Student: A tyrosine sits at the end of a target helix, beside a patch of leucine and methionine. What protein is this?

The target sequence: MIGLSSLQDHRLRTPSHCAAAKGQMRMLKLLKQYNASFEIQNYRGDLPVHEAVQTGSKGKSSCLDARIVLSDSIADVVEWLLALQPSSINAASHEGRTCLHLAAAQGNLEMVILLCTKGCFVNPLMLYKGNLYTPLDVARRKDHQVVVDYLSTKHEAKRAEEIPEEEREKNRMSFEEQLVQGGVPPSQKAEHTMGLT

The starting binder: DEDDEDEEEEAYLEELEDDVEVYLAVLAHALRPKGESGVAERLYRRFRRAREEGDVDELRAIRAEALKELEKLMDQ

Predicted complex (target, then binder):
Amino acid sequence: MIGLSSLQDHRLRTPSHCAAAKGQMRMLKLLKQYNASFEIQNYRGDLPVHEAVQTGSKGKSSCLDARIVLSDSIADVVEWLLALQPSSINAASHEGRTCLHLAAAQGNLEMVILLCTKGCFVNPLMLYKGNLYTPLDVARRKDHQVVVDYLSTKHEAKRAEEIPEEEREKNRMSFEEQLVQGGVPPSQKAEHTMGLT
Amino acid sequence: DEDDEDEEEEAYLEELEDDVEVYLAVLAHALRPKGESGVAERLYRRFRRAREEGDVDELRAIRAEALKELEKLMDQ
């Protein structure tokens, strides 16, 4: 049963995740009209807005029927979702991955600018294969120099090594605890969802 | 070229299946509080069969029916 089993222990995707991932603005607005949640996490801890940002690397909404899309860009969907739920701009997956990490991994400067302009945290840490990364680290690792320049010059972004060791270790322990409690298979899902591979 | 045509058909099929899946998920959510999710459930069973068989015509029919039901909700 599509969508009807979305709140089980394995944290299946909700209809909001599905519509967000495809940039289907009209479906998202219909879901809002029928009081769907935009705050439920999937099995990786992602909100619908995370899936929309993840899709942003393709640049455009995907649908065979233009009446459903209503927009040429995923950025409009992300802005809509952030306006609906402002706290989601800094929401993180079980491994600490935020929208800014996702946009940085993709080299999506438009999305990075949008998020930073809306006041997102610039230096959140995420755990990936035993190491901690800020959005700047992710952009550097993926060789997205334009994003690296933007973050470092306009926002004084930091690398994880510039964050005090006590803070890094506290975050590492918290993320490892969440992964064990959440029952999420650790490295392959994180690798897939972060776009680092 | 036959390889190019096969790739185009696979891409169309994938996009069609994605549309149906999203439409049915939204429809099921919207109809559940009204006790009317049976339409979405019946369409989903057809969808699983059509996807398994690669039946493009049936997938298009399911998409059209799902969209028609969604349009009724949009008009309310």

Tutor: It is an ankyrin repeat protein from Strongyloidea, paired with a 76-residue minibinder. All structures and outcomes here come from computed predictions, not from measured affinities. That tyrosine is target Y34. The binder's first helix lies across it and target P15, C18, M27, L30 and L31, while its third helix and tail reach toward target R26 and R67.

Student: What happens with D18->E/P33->K/Y44->E? Binder D18 forms a salt bridge with target K22, binder P33 has no steady partner, and binder Y44 touches target M1.

Tutor: Computed binding goes up, and this becomes the working design. E18 touches target K22 without the bridge, K33 lies against target Y34, and E44 meets target L4. Binder K34 also reaches the tyrosine. Replacing proline may steady the first helix, but no substitution can be credited separately.

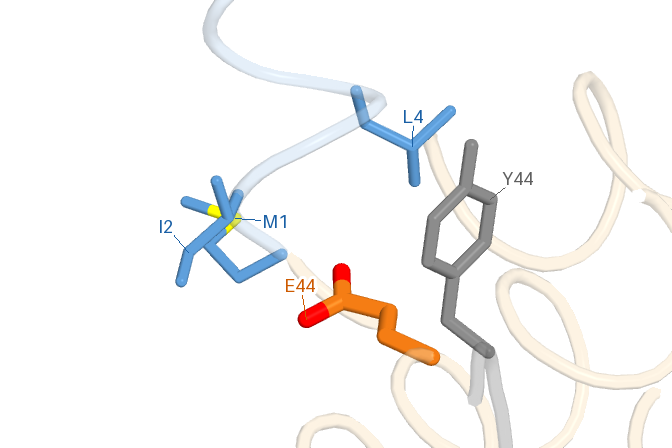
Y44->E near target M1, I2 and L4, with the old side chain gray, the new one orange and target residues blue. The close-ups each come from a single predicted structure, whose polar contacts are dashed; only those that persist from model to model count as bonds in the text.

Student: And A25->H/L67->F? In the first helix, A25 rests on target P15; in the third, L67 meets target D65 and I68.

Tutor: This is expected to be a far weaker binder, so it is set aside. H25 contacts target L7, T14 and P15, F67 meets target M27, and the binder shifts. Either larger side chain may crowd the interface.

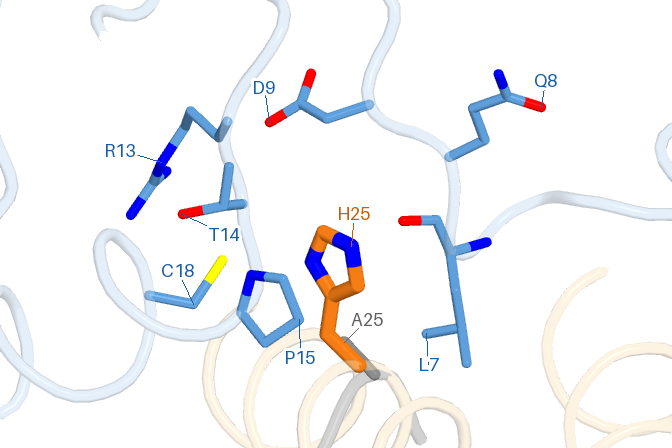
A25->H with target L7, T14, P15 and their neighbors.

Student: What about A25->S alone, at that same contact with target P15?

Tutor: Computed binding is about level, and alanine stays. Serine still touches the proline, although the binder moves, suggesting that another small side chain is tolerated.

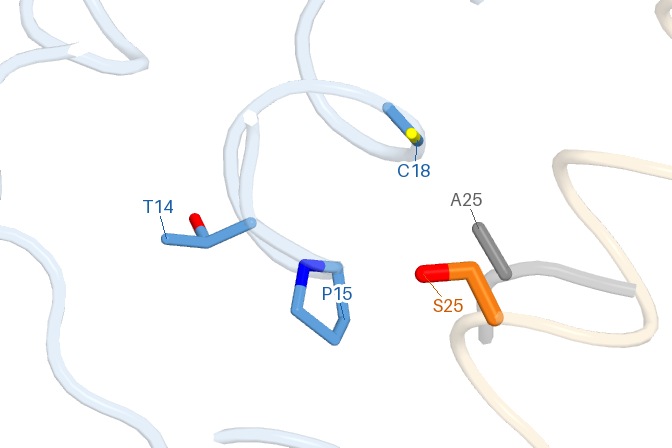
A25->S beside target T14, P15 and C18.

Student: How does D19->E/Y23->W/H29->Y fare? D19 pairs with target K22 and touches target L64, and Y23 meets target M27. H29 contacts target L31, Y34 and A36, hydrogen-bonding to the backbone of the latter two.

Tutor: The combination is expected to hurt and is dropped. E19 loses the salt bridge, W23 adds target I68, and Y29 adds target P15 while bonding to the backbone of target N35 and A36. The lost bridge or added bulk could be responsible.

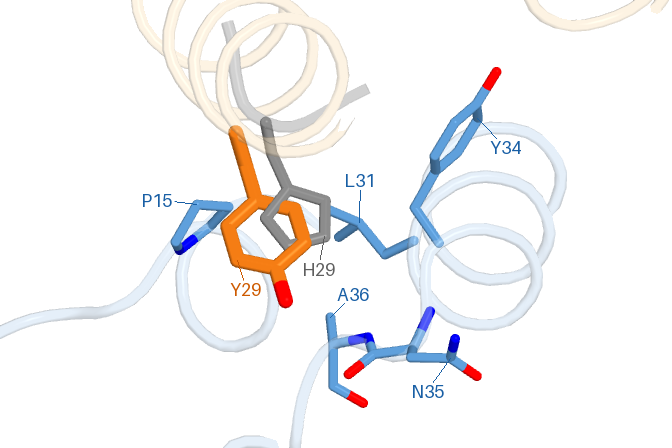
H29->Y among target P15, L31, Y34, N35 and A36.

Student: In the binder's second helix, E44 touches target L4. What does E44->V do?

Tutor: Computed binding hardly changes, so glutamate remains. The binder repositions and valine meets target L196 instead, which suggests the original contact is dispensable.

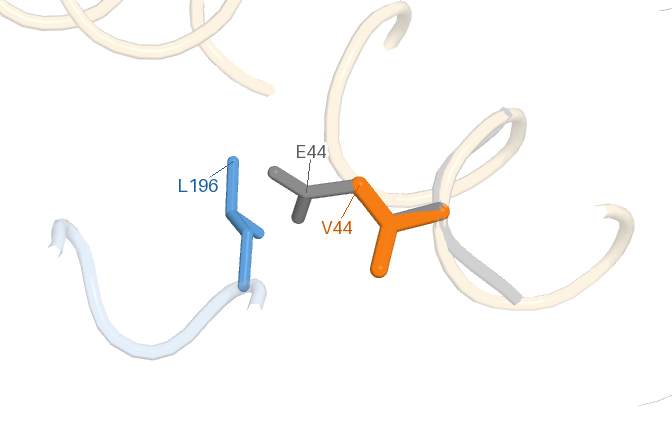
E44->V near target L196, with the old binder overlaid on the new pose.

Student: And E18->D/E71->S? E18 touches target K22, while E71, in the third helix, makes a salt bridge with target R67.

Tutor: Predicted binding is similar, and the working design stands. D18 forms a bridge with target K22, while S71 has no steady contact. The gain and loss may cancel, or both may matter little.

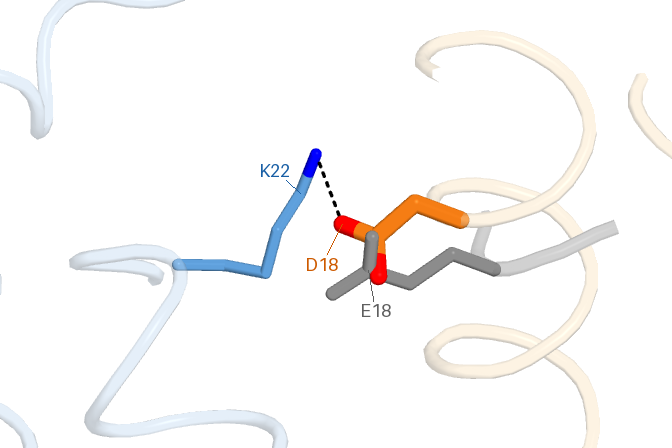
E18->D beside target K22.

Student: What about E21->F/R32->K/M74->L? E21 touches target L4, R32 touches target M1, and M74, in the tail, lies against target R26, M27, L30 and I68.

Tutor: Computed binding goes down, and none is kept. F21 reaches target L7, Q8, D9 and C18, K32 has no steady partner, and L74 meets target R67 and I68. The binder shifts, and its H29 loses target L31 and the bond to target A36. That disturbance may outweigh the new ring's contacts.

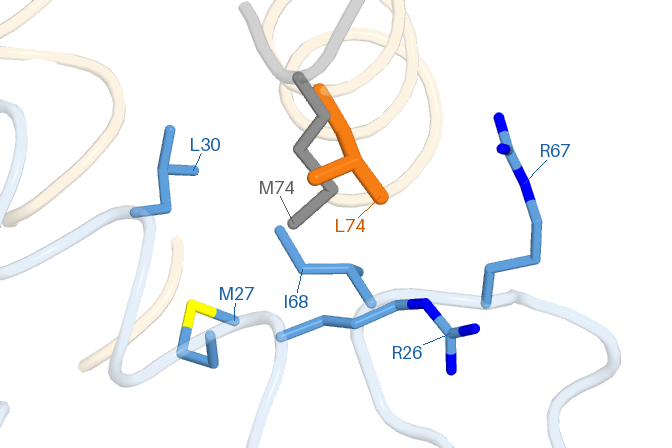
M74->L with target R26, M27, L30, R67 and I68.

Student: Binder K33 leans on target Y34. What follows from K33->A?

Tutor: It is expected to make little difference, so lysine stays. Alanine also touches the tyrosine, so this contact apparently needs neither length nor positive charge.

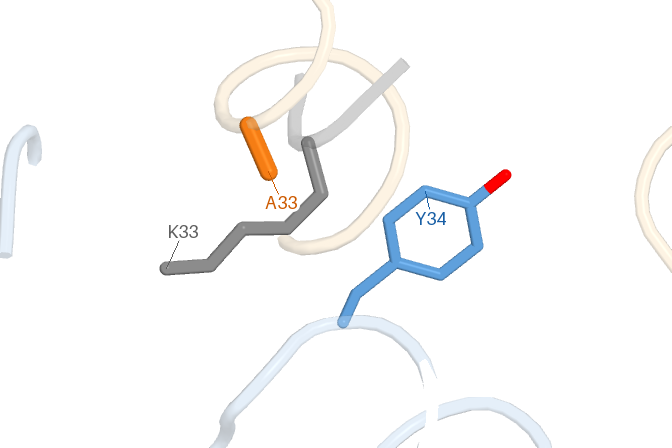
K33->A beside target Y34.

Student: And R32->Y/R51->E/L70->V? R32 contacts target M1, R51 grazes target L4, and L70, in the third helix, brushes target M27 and L30.

Tutor: A weaker binder is expected, and the working design is unchanged. Y32 and E51 make no steady contact, while V70 settles against target M27. Both designs that replace binder R32 fare worse, but neither isolates it, and the contacts leave the cause unclear.

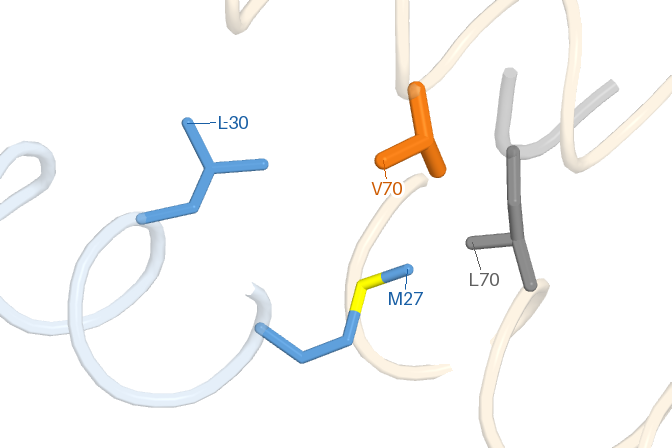
L70->V near target M27 and L30.

Student: What about E18->D/E44->M, where the old residues touch target K22 and L4, respectively?

Tutor: Computed binding holds about steady, and neither is adopted. The binder shifts, D18 again pairs with target K22, and M44 finds no lasting partner. Restoring that salt bridge seems to offer little.

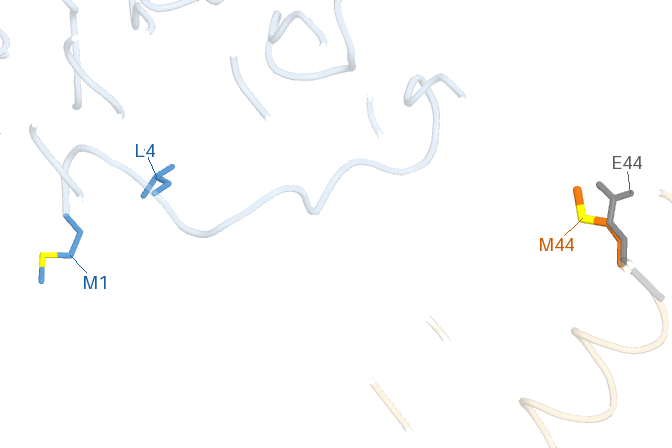
E44->M near target M1 and L4.

Student: How about M74->E alone? The methionine contacts target R26, M27, L30 and I68.

Tutor: That is expected to help, and it enters the working design. E74 keeps contact with target R26 and L30 and adds a salt bridge to the arginine. Glutamate probably suits this edge because its methylene groups can lie against leucine while its carboxylate meets the positive charge, a pairing unavailable to methionine or leucine.

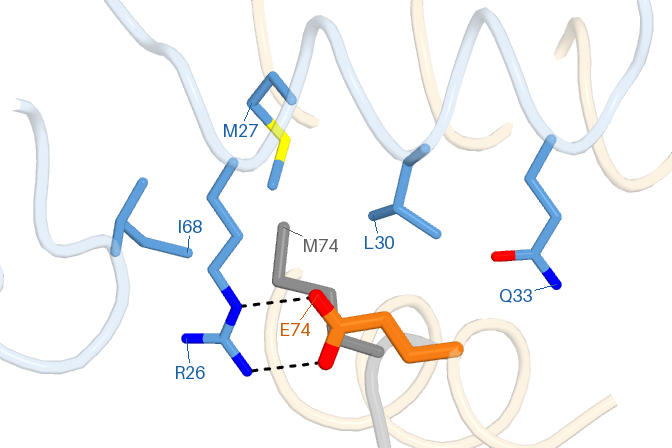
M74->E among target R26, M27, L30, Q33 and I68.

Student: And Y12->W/L16->Y, early in the first helix? Y12 only skims target L64, and L16 has no steady contact.

Tutor: Computed binding is essentially unchanged, so both are left out. Neither new ring engages the target, and extra aromatic surface presumably adds little without a partner.

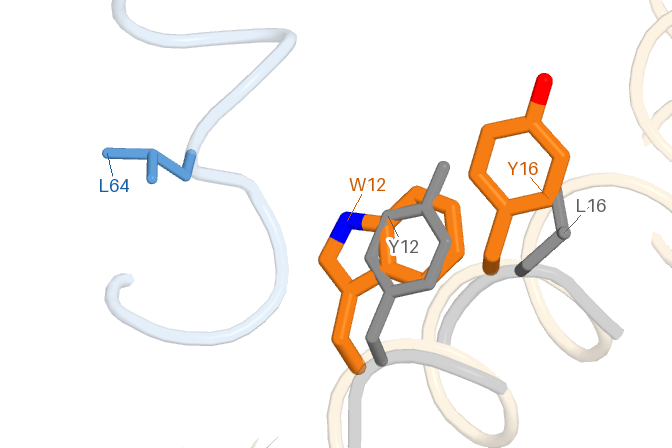
Y12->W/L16->Y with target L64.

Student: What about K33->R/E44->S? K33 touches target Y34, while E44 now has no steady partner.

Tutor: This is expected to bind about equally well and is not carried forward. Despite a shift, R33 keeps the tyrosine contact and S44 stays unengaged. Both positions appear permissive.

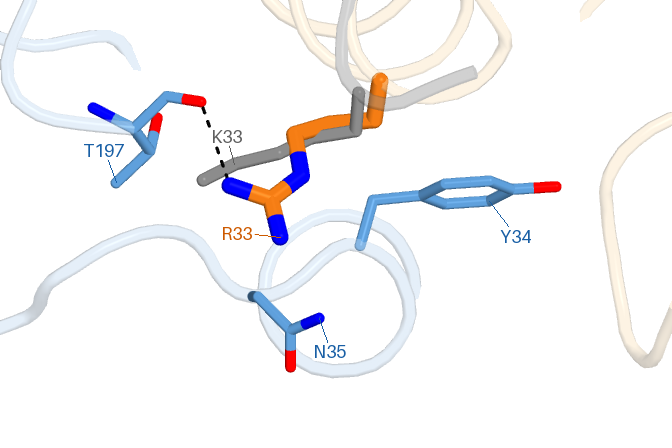
K33->R near target Y34, N35 and T197.

Student: And D19->L/H29->F? D19 now hydrogen-bonds to target Q24. H29 touches target L31 and A36 and bonds to the backbone of target Y34.

Tutor: Computed binding goes up, and both join the working design. The binder shifts, with L19 against target Q24 and V69, and F29 among target P15, L31, Y34 and A36. Nonpolar packing plausibly repays the lost hydrogen bonds. The earlier, more polar E19 and Y29 may suit these spots less well, but they come with W23, and neither position is tested alone.

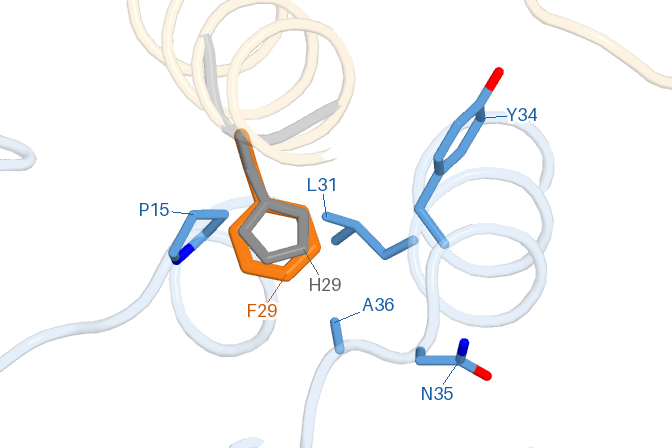
H29->F among target P15, L31, Y34, N35 and A36, with the old binder overlaid on the new pose.

Student: In the binder's tail, D75 just brushes target Q33. What does D75->A do?

Tutor: Computed binding stays much the same, and aspartate is retained. The binder moves and alanine has no steady contact, so this position is probably peripheral.

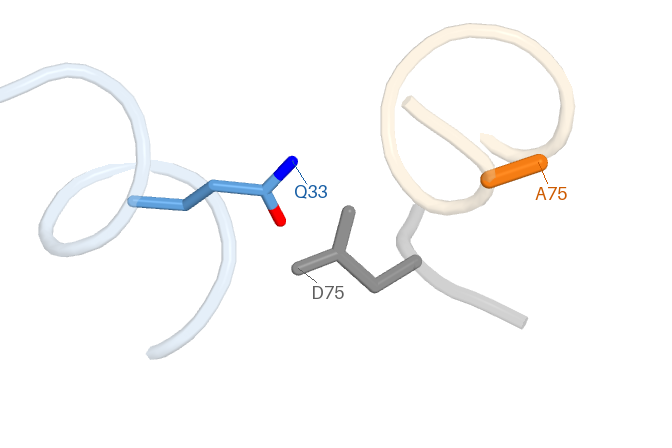
D75->A near target Q33.

Student: Which design is best overall?

Tutor: The one carrying D18->E/D19->L/H29->F/P33->K/Y44->E/M74->E. It is expected to be a far stronger binder than the start, and its interface is predicted with confidence.

Its sequence: DEDDEDEEEEAYLEELEELVEVYLAVLAFALRKKGESGVAERLERRFRRAREEGDVDELRAIRAEALKELEKLEDQ

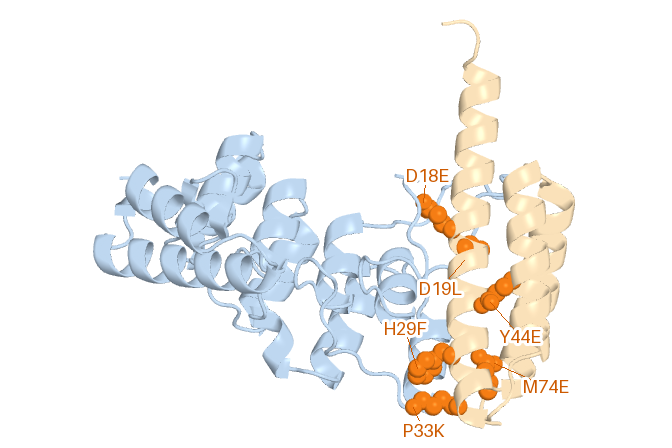
The final complex, with the target pale blue, the binder pale orange and side chains that differ from the start as orange spheres.

Student: So what does this target want from a binder?

Tutor: The predictions favor a largely nonpolar face on the first helix. Binder L19 meets target Q24 and V69, and binder F29 sits among target P15, L31, Y34 and A36; their benefit is seen only as a pair. Between them, binder V22 covers target C18 and A19, and binder V26 covers target M27, L30 and L31, though neither valine is varied. Binder Y23 and L70 also meet target M27, while binder A30, K33, K34 and L73 gather around target Y34.

At the rim, the predictions favor acidic side chains facing positive charges, most clearly binder E74 against target R26. Either acid serves at binder position 18, opposite target K22. Binder position 25 accepts small alanine or serine, position 33 takes lysine, alanine or arginine, and position 44 is tolerant.

They disfavor adding bulk at binder positions 25 and 67 together. They also advise caution over enlarging positions 19, 23 and 29 at once, or replacing binder R32, although each of those warnings rests on combined substitutions.